Side-chain swaps in a nanobody against an IPExxxVDY family protein

The site on this IPExxxVDY family protein, from a Flavobacteriales bacterium, poses a mixed chemical problem. Its strands and loops place nonpolar side chains beside charged groups and exposed backbone, so a binder must cover greasy surface without stranding polar atoms. All structures and binding effects described here are computed, and none is measured.

Target sequence: MKKTLFLDDIGLPEIKVLAINSHAKAYKLCWNINKELKLNFQKSEYKEITTQQKFLQYKHYNNDEVEYNIIANRSQRGYFIPDQKGVNYFLIINKKKTEYQKKEIIEKLRGNKEILYVSEIEIKKSTYIERFINDTKN

Starting nanobody (VHH): QVQLVESGGGLVQPGRSLRLSCAASGYTFSDYVMAWYRQAPGKQRELVASILNNYPPNYADSVKGRFTISRDNGKNTVYLQMNSLKPEDTAVYYCNVVPDDYWGQGTQVTVSS

This is the structural model for those sequences.
Amino acid sequence: MKKTLFLDDIGLPEIKVLAINSHAKAYKLCWNINKELKLNFQKSEYKEITTQQKFLQYKHYNNDEVEYNIIANRSQRGYFIPDQKGVNYFLIINKKKTEYQKKEIIEKLRGNKEILYVSEIEIKKSTYIERFINDTKN
Amino acid sequence: QVQLVESGGGLVQPGRSLRLSCAASGYTFSDYVMAWYRQAPGKQRELVASILNNYPPNYADSVKGRFTISRDNGKNTVYLQMNSLKPEDTAVYYCNVVPDDYWGQGTQVTVSS
């Protein structure tokens, strides 16, 4: 029955993902983003449940919930999103933003000299979409 | 093994156009960010434009609306179309691949009457 397929489509959290390229190491990138967006990213670690791979991560909390995640795409053992090898960092936006607010975030990041490239990327077709979702709560 | 070769620079009058090319060899760049930087005498190197695959390019405010970055993945080449050139655009222009940080030798652009 085809109704089961529709239920699978409606359960996804509303997140947006920005690709960010920078020559800066994660701590310096996060310092710059904190300055540009007036945030307080705190160091964490992403651990992929199935493979146990670890990636550098920073989280910004709002009212005890993660509003933003920054995750490095490369580790010593591989890629967070292997079909996006050219991306240094992902900025995951866990709270709903209007298109205007999202555009403002992107423009502020583009104004930073340490950021070489930033754009929203499409994630719904990624084989690894669950990695963007699984760590939104912590 | 990786080589980036910039070309297309020259001496032009203000208001004219130039098209720079960056040909890459020894590396497949289809999934990577390609960037143009420039460095004027006595100044730090600054980002001009960058592009990731088919996603929207990024531009420095000083060139937005005048410069266009594009890429031809079949030729492994990135371009910078520079219109309405101004004397302050005078610099050596460098091609760069991110994140692996490969650079070309640069091509001189001089805008002067």

Numbering runs sequentially along each chain and follows no antibody scheme. Each design is compared with the parent sequence, the best one up to that point. Swaps are always in the binder, and target residues are labelled as such.

1. Y55P replaces a CDR2 tyrosine that rests against target I121. The swap is predicted to compromise affinity severely, and the parent sequence is retained. No reliable bound arrangement emerges. Proline removes the aromatic ring and restricts the backbone just ahead of binder P56 and P57, and either effect could be responsible.

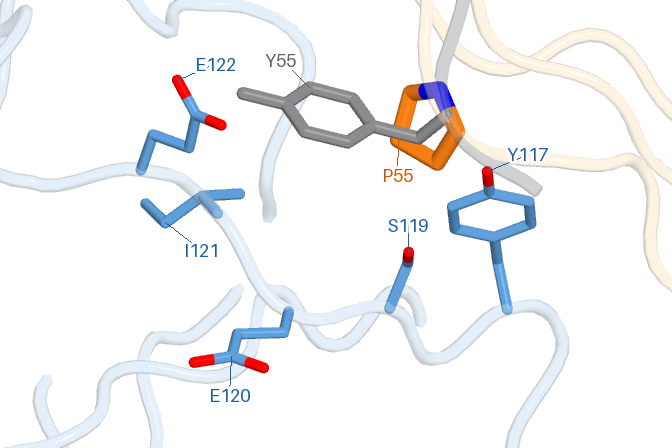
Y55P beside target Y117, I121 and E122, with the old side chain gray, the new one orange and target residues blue. Dashes in these pictures mark polar contacts in a single prediction; the text goes by what most predictions agree on, which may be fewer bonds.

2. P99S alters a CDR3 proline that touches target R74 and G86. It seems that this swap is favorable to predicted binding, and the design becomes the parent sequence. S99 keeps only the G86 contact, and binder D100 loses its salt bridge to target R74. These losses do not explain the gain, although release from proline's backbone constraint may contribute.

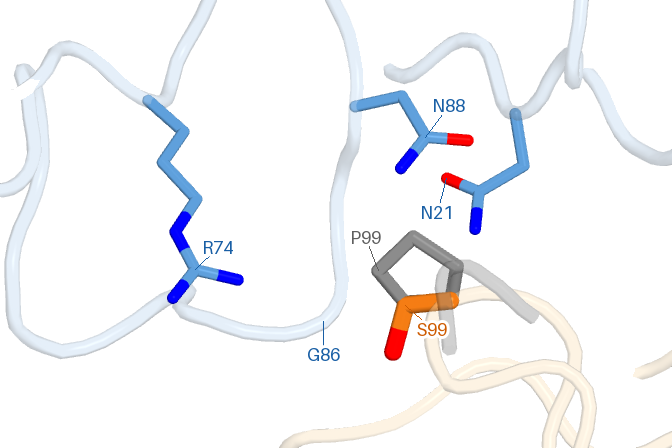
P99S with target N21, R74, G86 and N88.

3. S50G/L52I changes two CDR2 residues that lie against target Y117, with S50 also hydrogen bonding to the backbone of target L116. Introduce the pair and the result is a steep decline in predicted binding, so both are dropped. The complex cannot be modelled with confidence. Glycine lacks the bonding hydroxyl and isoleucine branches closer to the backbone than leucine, but their effects cannot be separated.

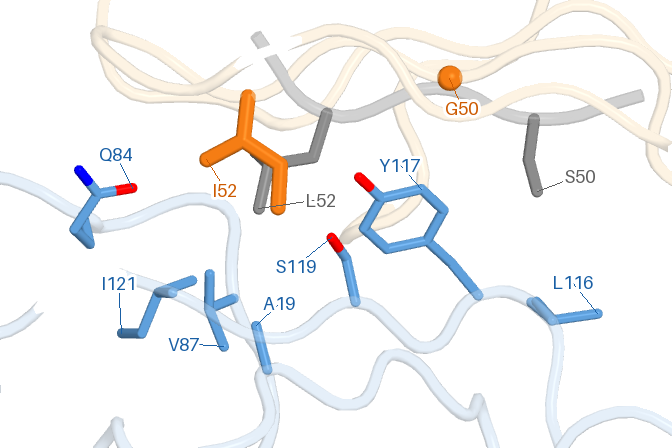
S50G/L52I with target V87, L116, Y117 and I121.

4. L52F/V98I enlarges two nonpolar residues, L52 on target Y117 and, in CDR3, V98 on target L116. The computed consequence is essentially preserved binding, and the parent sequence stays. F52 reaches target V87 and I121 as well as Y117, while I98 adds target N21. The site apparently has room for this extra bulk without rewarding it.

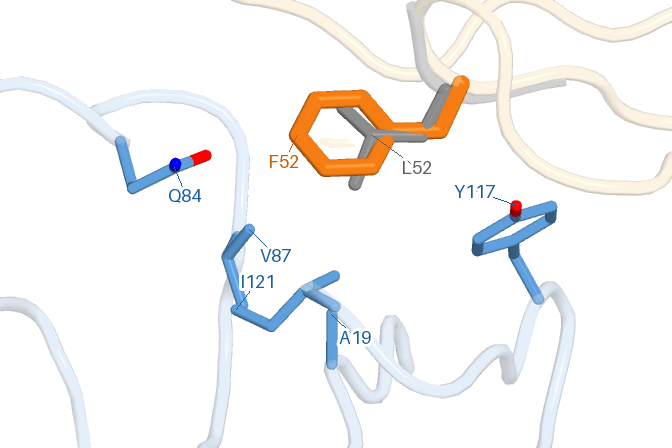
L52F with target V87, Y117 and I121.

5. D31E/Y55S combines swaps in CDR1 and CDR2. D31 forms a backbone-to-backbone hydrogen bond with target G86, while Y55, in the current parent sequence, lies on target E120 and I121 and bonds to the backbone of E122. Under these swaps, the interface is expected to become much weaker, and neither is kept. E31 retains the G86 bond, whereas S55 only grazes the target. Loss of the tyrosine is the likelier cause, though this design does not isolate it.

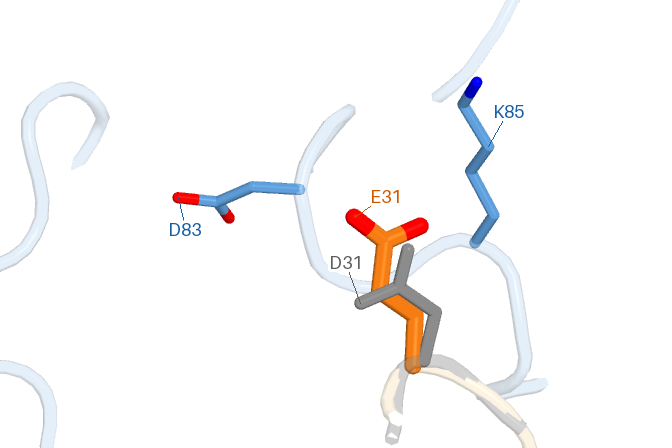
D31E with target D83 and K85.

6. S99L/D100E changes adjacent CDR3 residues, of which S99 touches target G86 and D100 has no stable partner. The predicted binding outlook is positive, and this design becomes the parent sequence. L99 settles against target N21 and N88, and E100 restores a salt bridge to target R74. Leucine offers more packing surface and glutamate reaches one carbon farther than aspartate, so either or both may account for the gain.

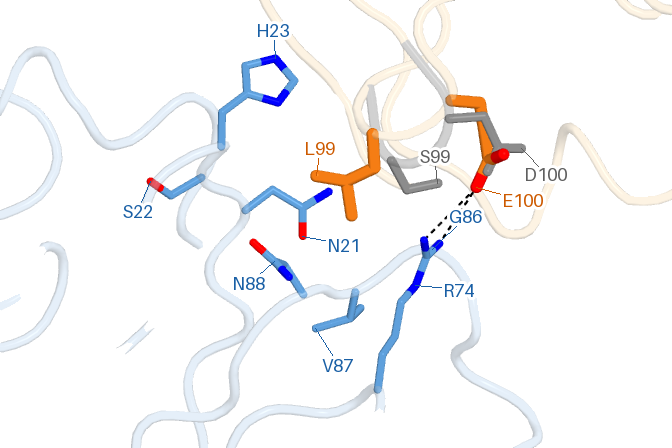
S99L/D100E with target N21, H23, R74 and N88.

7. Y55D puts an acid in place of the tyrosine that contacts target I121 and the E122 backbone. The swap compromises predicted affinity heavily and is discarded. No dependable pose is found. Aspartate probably cannot cover I121 or span the distance to the backbone, and its charge near target E120 and E122 may add a penalty.

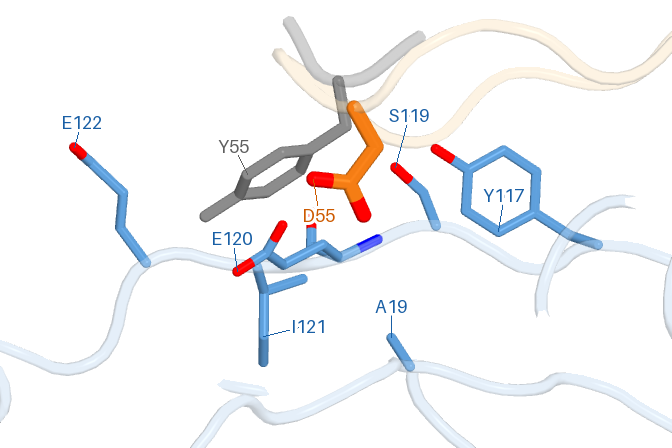
Y55D, laid onto the earlier design's pose, with target E120, I121 and E122.

8. P56I replaces the CDR2 proline whose backbone hydrogen bonds to target Y117. In the parent sequence, this swap appears strongly unfavorable to modelled binding and is not adopted. The binder has no well-defined placement. Isoleucine has the same backbone carbonyl, so the proline ring probably matters by holding the loop in a shape that presents it.

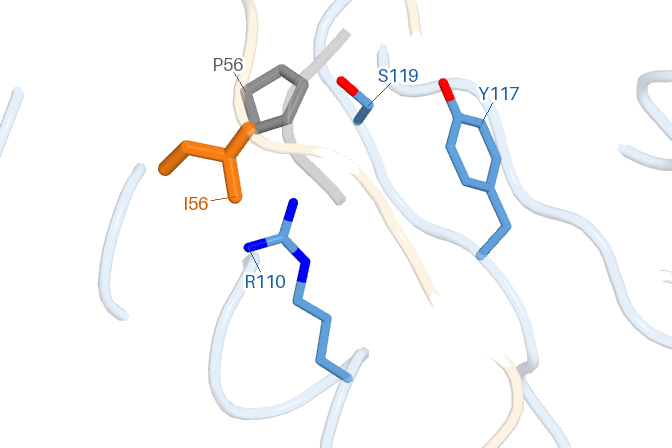
P56I with target R110, Y117 and S119.

9. D31E, now alone, lengthens the residue whose backbone bonds to target G86. Introduce it and there is no appreciable shift in predicted binding, so the parent sequence stands. The bond persists, as suits a main-chain contact, and binder Y32 gains a contact with target K85. This supports Y55S as the source of the loss in design 5, although the parent sequence differs.

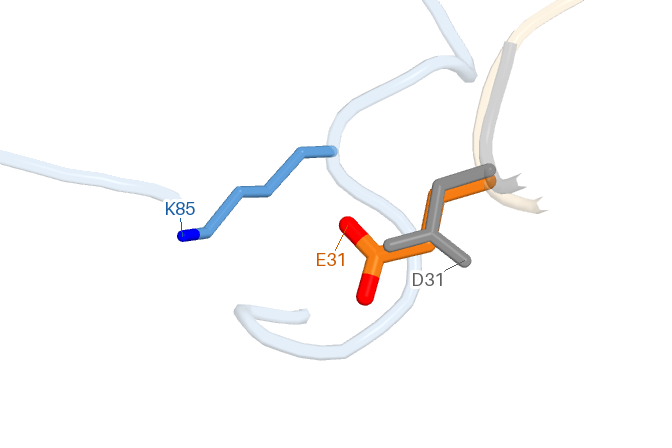
D31E with target K85.

10. Y55T/P57Y removes the tyrosine at target I121 and E122 and installs one at P57, which only brushes target R110 and Y117. The predicted consequence is greatly weakened binding, and the pair is set aside. No credible complex results. A ring two positions along evidently does not substitute for Y55, and losing the proline may disturb the loop further.

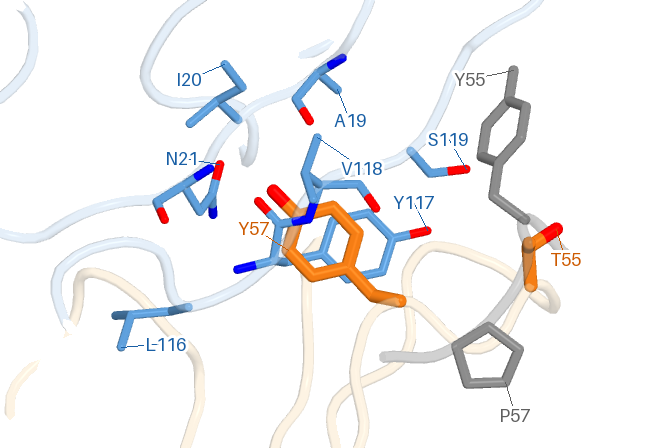
Y55T/P57Y, laid onto the earlier design's pose, with target L116, Y117, V118 and S119.

11. N58V changes a CDR2 asparagine that packs against target R110 and Y117 and hydrogen bonds to the V118 backbone. Under this swap, the computed interface becomes far weaker, so N58 stays. The binding geometry is left uncertain. Valine is similar in size but has no amide, which suggests that the bond to the target strand is important.

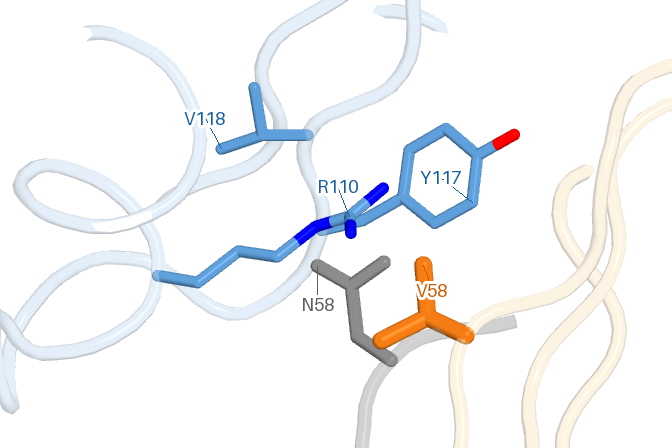
N58V with target R110, Y117 and V118.

12. D31G/N53G strips the side chains from D31, backbone-bonded to target G86, and from N53, a CDR2 residue with no lasting target contact. The predicted outlook is about neutral, and the parent sequence is unchanged. G31 keeps the bond and G53 gains no partner. As with D31E, position 31 appears to work through its main chain.

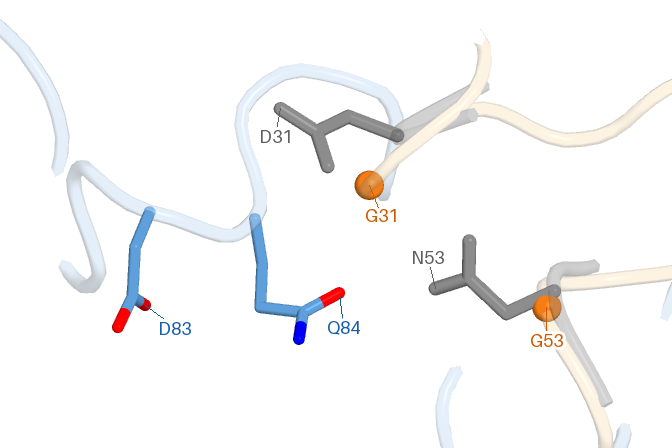
D31G/N53G with target D83 and Q84.

13. L52K/E100Q adds a charge at the leucine on target Y117 and neutralizes the glutamate paired with target R74. The swaps sharply compromise predicted affinity and are not carried forward. The model yields no trustworthy pose. Lysine may suit a nonpolar patch poorly, and glutamine cannot form the salt bridge. Design 2 improved despite losing that bridge, which points tentatively toward L52K.

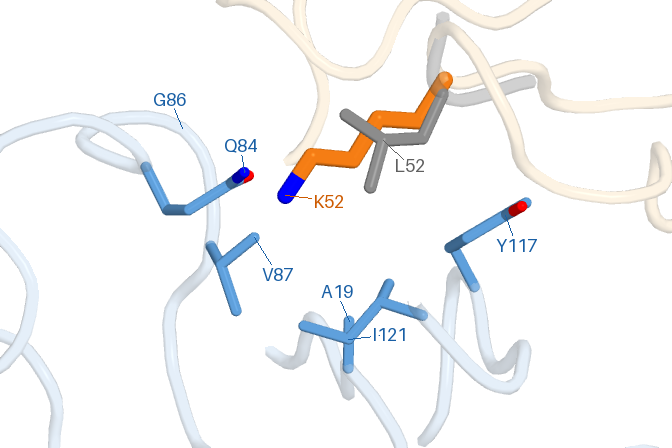
L52K, laid onto the earlier design's pose, with target V87, Y117 and I121.

14. Y32T/Y55R replaces two tyrosines, Y32 of CDR1 on target G86 and Y55 at target I121 and E122. The combination seems highly unfavorable to predicted binding and is rejected. The binder shifts, with R55 bonding to target Q84 and lying against Y117. T32 has no steady contact, and binder L99 leaves target N88. Arginine's length apparently does not reproduce the fit of a ring, though Y32T may share the cost.

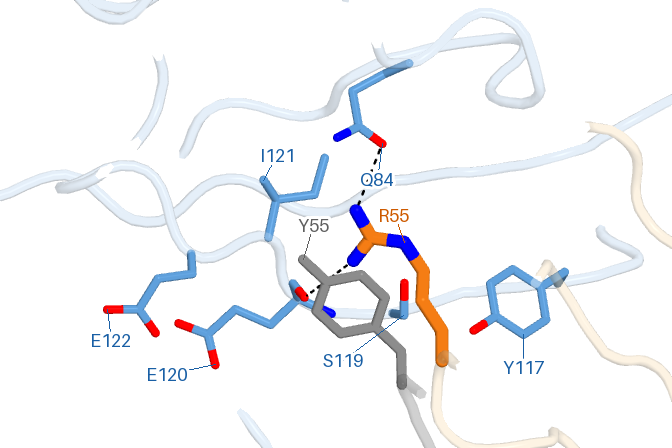
Y55R with target Q84, Y117, I121 and E122.

15. S50H/I51L alters S50, which bonds to the target L116 backbone and touches Y117, and I51, which scarcely meets Y117. Introduce both and a large decline in binding is predicted, leaving the parent sequence in place. No convincing pose is obtained. Histidine may be too bulky to bond where serine does, but an effect of I51L cannot be excluded.

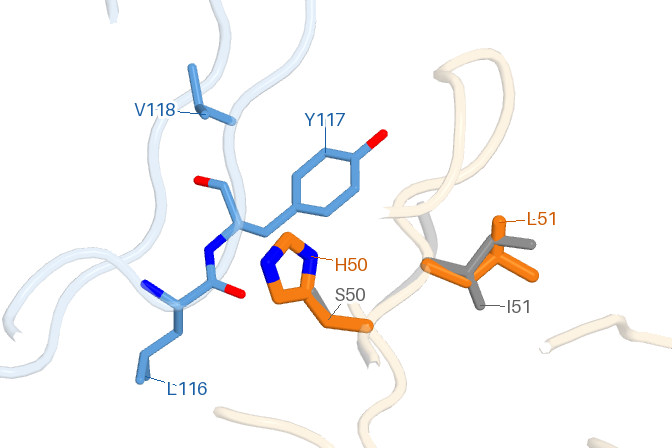
S50H/I51L, laid onto the earlier design's pose, with target L116, Y117 and V118.

16. T28D/N53G changes one residue in CDR1 and one in CDR2, neither in steady contact with the target. The predicted consequence is strengthened binding, and the design becomes the parent sequence. Neither new residue engages the target, so contacts do not explain the gain. Loop shape or overall charge may be involved. N53G also appears in the neutral design 12, but neither swap is tested alone.

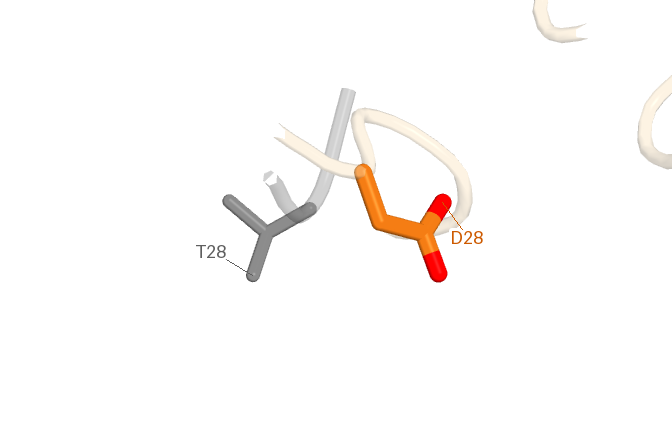
T28D, with no target residue close enough to be drawn.

17. N58I/L99G replaces N58, at target R110, Y117 and the V118 backbone, and L99, on target N21, H23 and N88. Under these swaps, the interface is expected to become far weaker, and both are dropped. The complex again lacks a reliable geometry. Like valine, isoleucine cannot supply the hydrogen bond at position 58, and glycine removes the packing at 99. Their shares of the loss are unresolved.

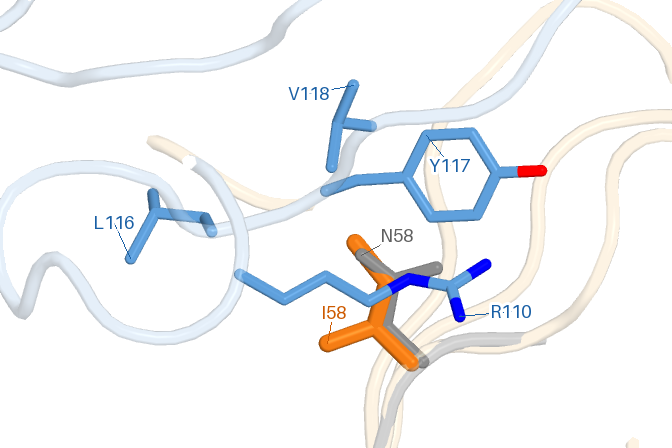
N58I, laid onto the earlier design's pose, with target R110, Y117 and V118.

The best overall is design 16, which carries T28D/N53G/P99L/D100E relative to the start. It is predicted to bind far better than the starting nanobody, with a confidently modelled interface.

Final sequence: QVQLVESGGGLVQPGRSLRLSCAASGYDFSDYVMAWYRQAPGKQRELVASILGNYPPNYADSVKGRFTISRDNGKNTVYLQMNSLKPEDTAVYYCNVVLEDYWGQGTQVTVSS

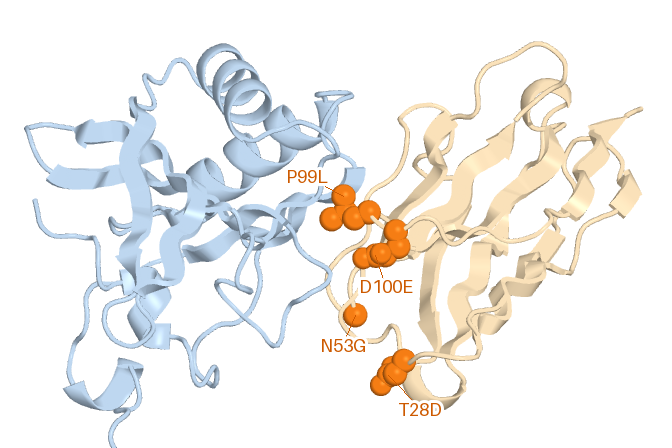
The final complex, with the target pale blue, the binder pale orange and side chains that differ from the start as orange spheres.

The predictions favor a binder whose CDR2 fits closely along target L116 to E122. That means a small hydroxyl at binder position 50 for the L116 backbone, leucine or phenylalanine at 52 over Y117, tyrosine at 55 for I121 and the E122 backbone, proline at 56, and asparagine at 58 for the V118 backbone. The evidence at 55, 56 and 58 includes single swaps, whereas that at 50 and 52 comes only from pairs. Binder V33 and L47, never varied, add packing on target Y117 and L116.

In CDR3, the predictions accept valine or isoleucine at 98 and favor leucine at 99, against target N21, H23 and N88, together with glutamate at 100 facing target R74. Position 31 bonds through its backbone and tolerates varied side chains, while D28 and G53 help as a pair without direct contact. The changes to avoid are replacing Y55 or P56, putting a nonpolar residue at 58 and, less certainly, resizing S50 or placing a charge at 52.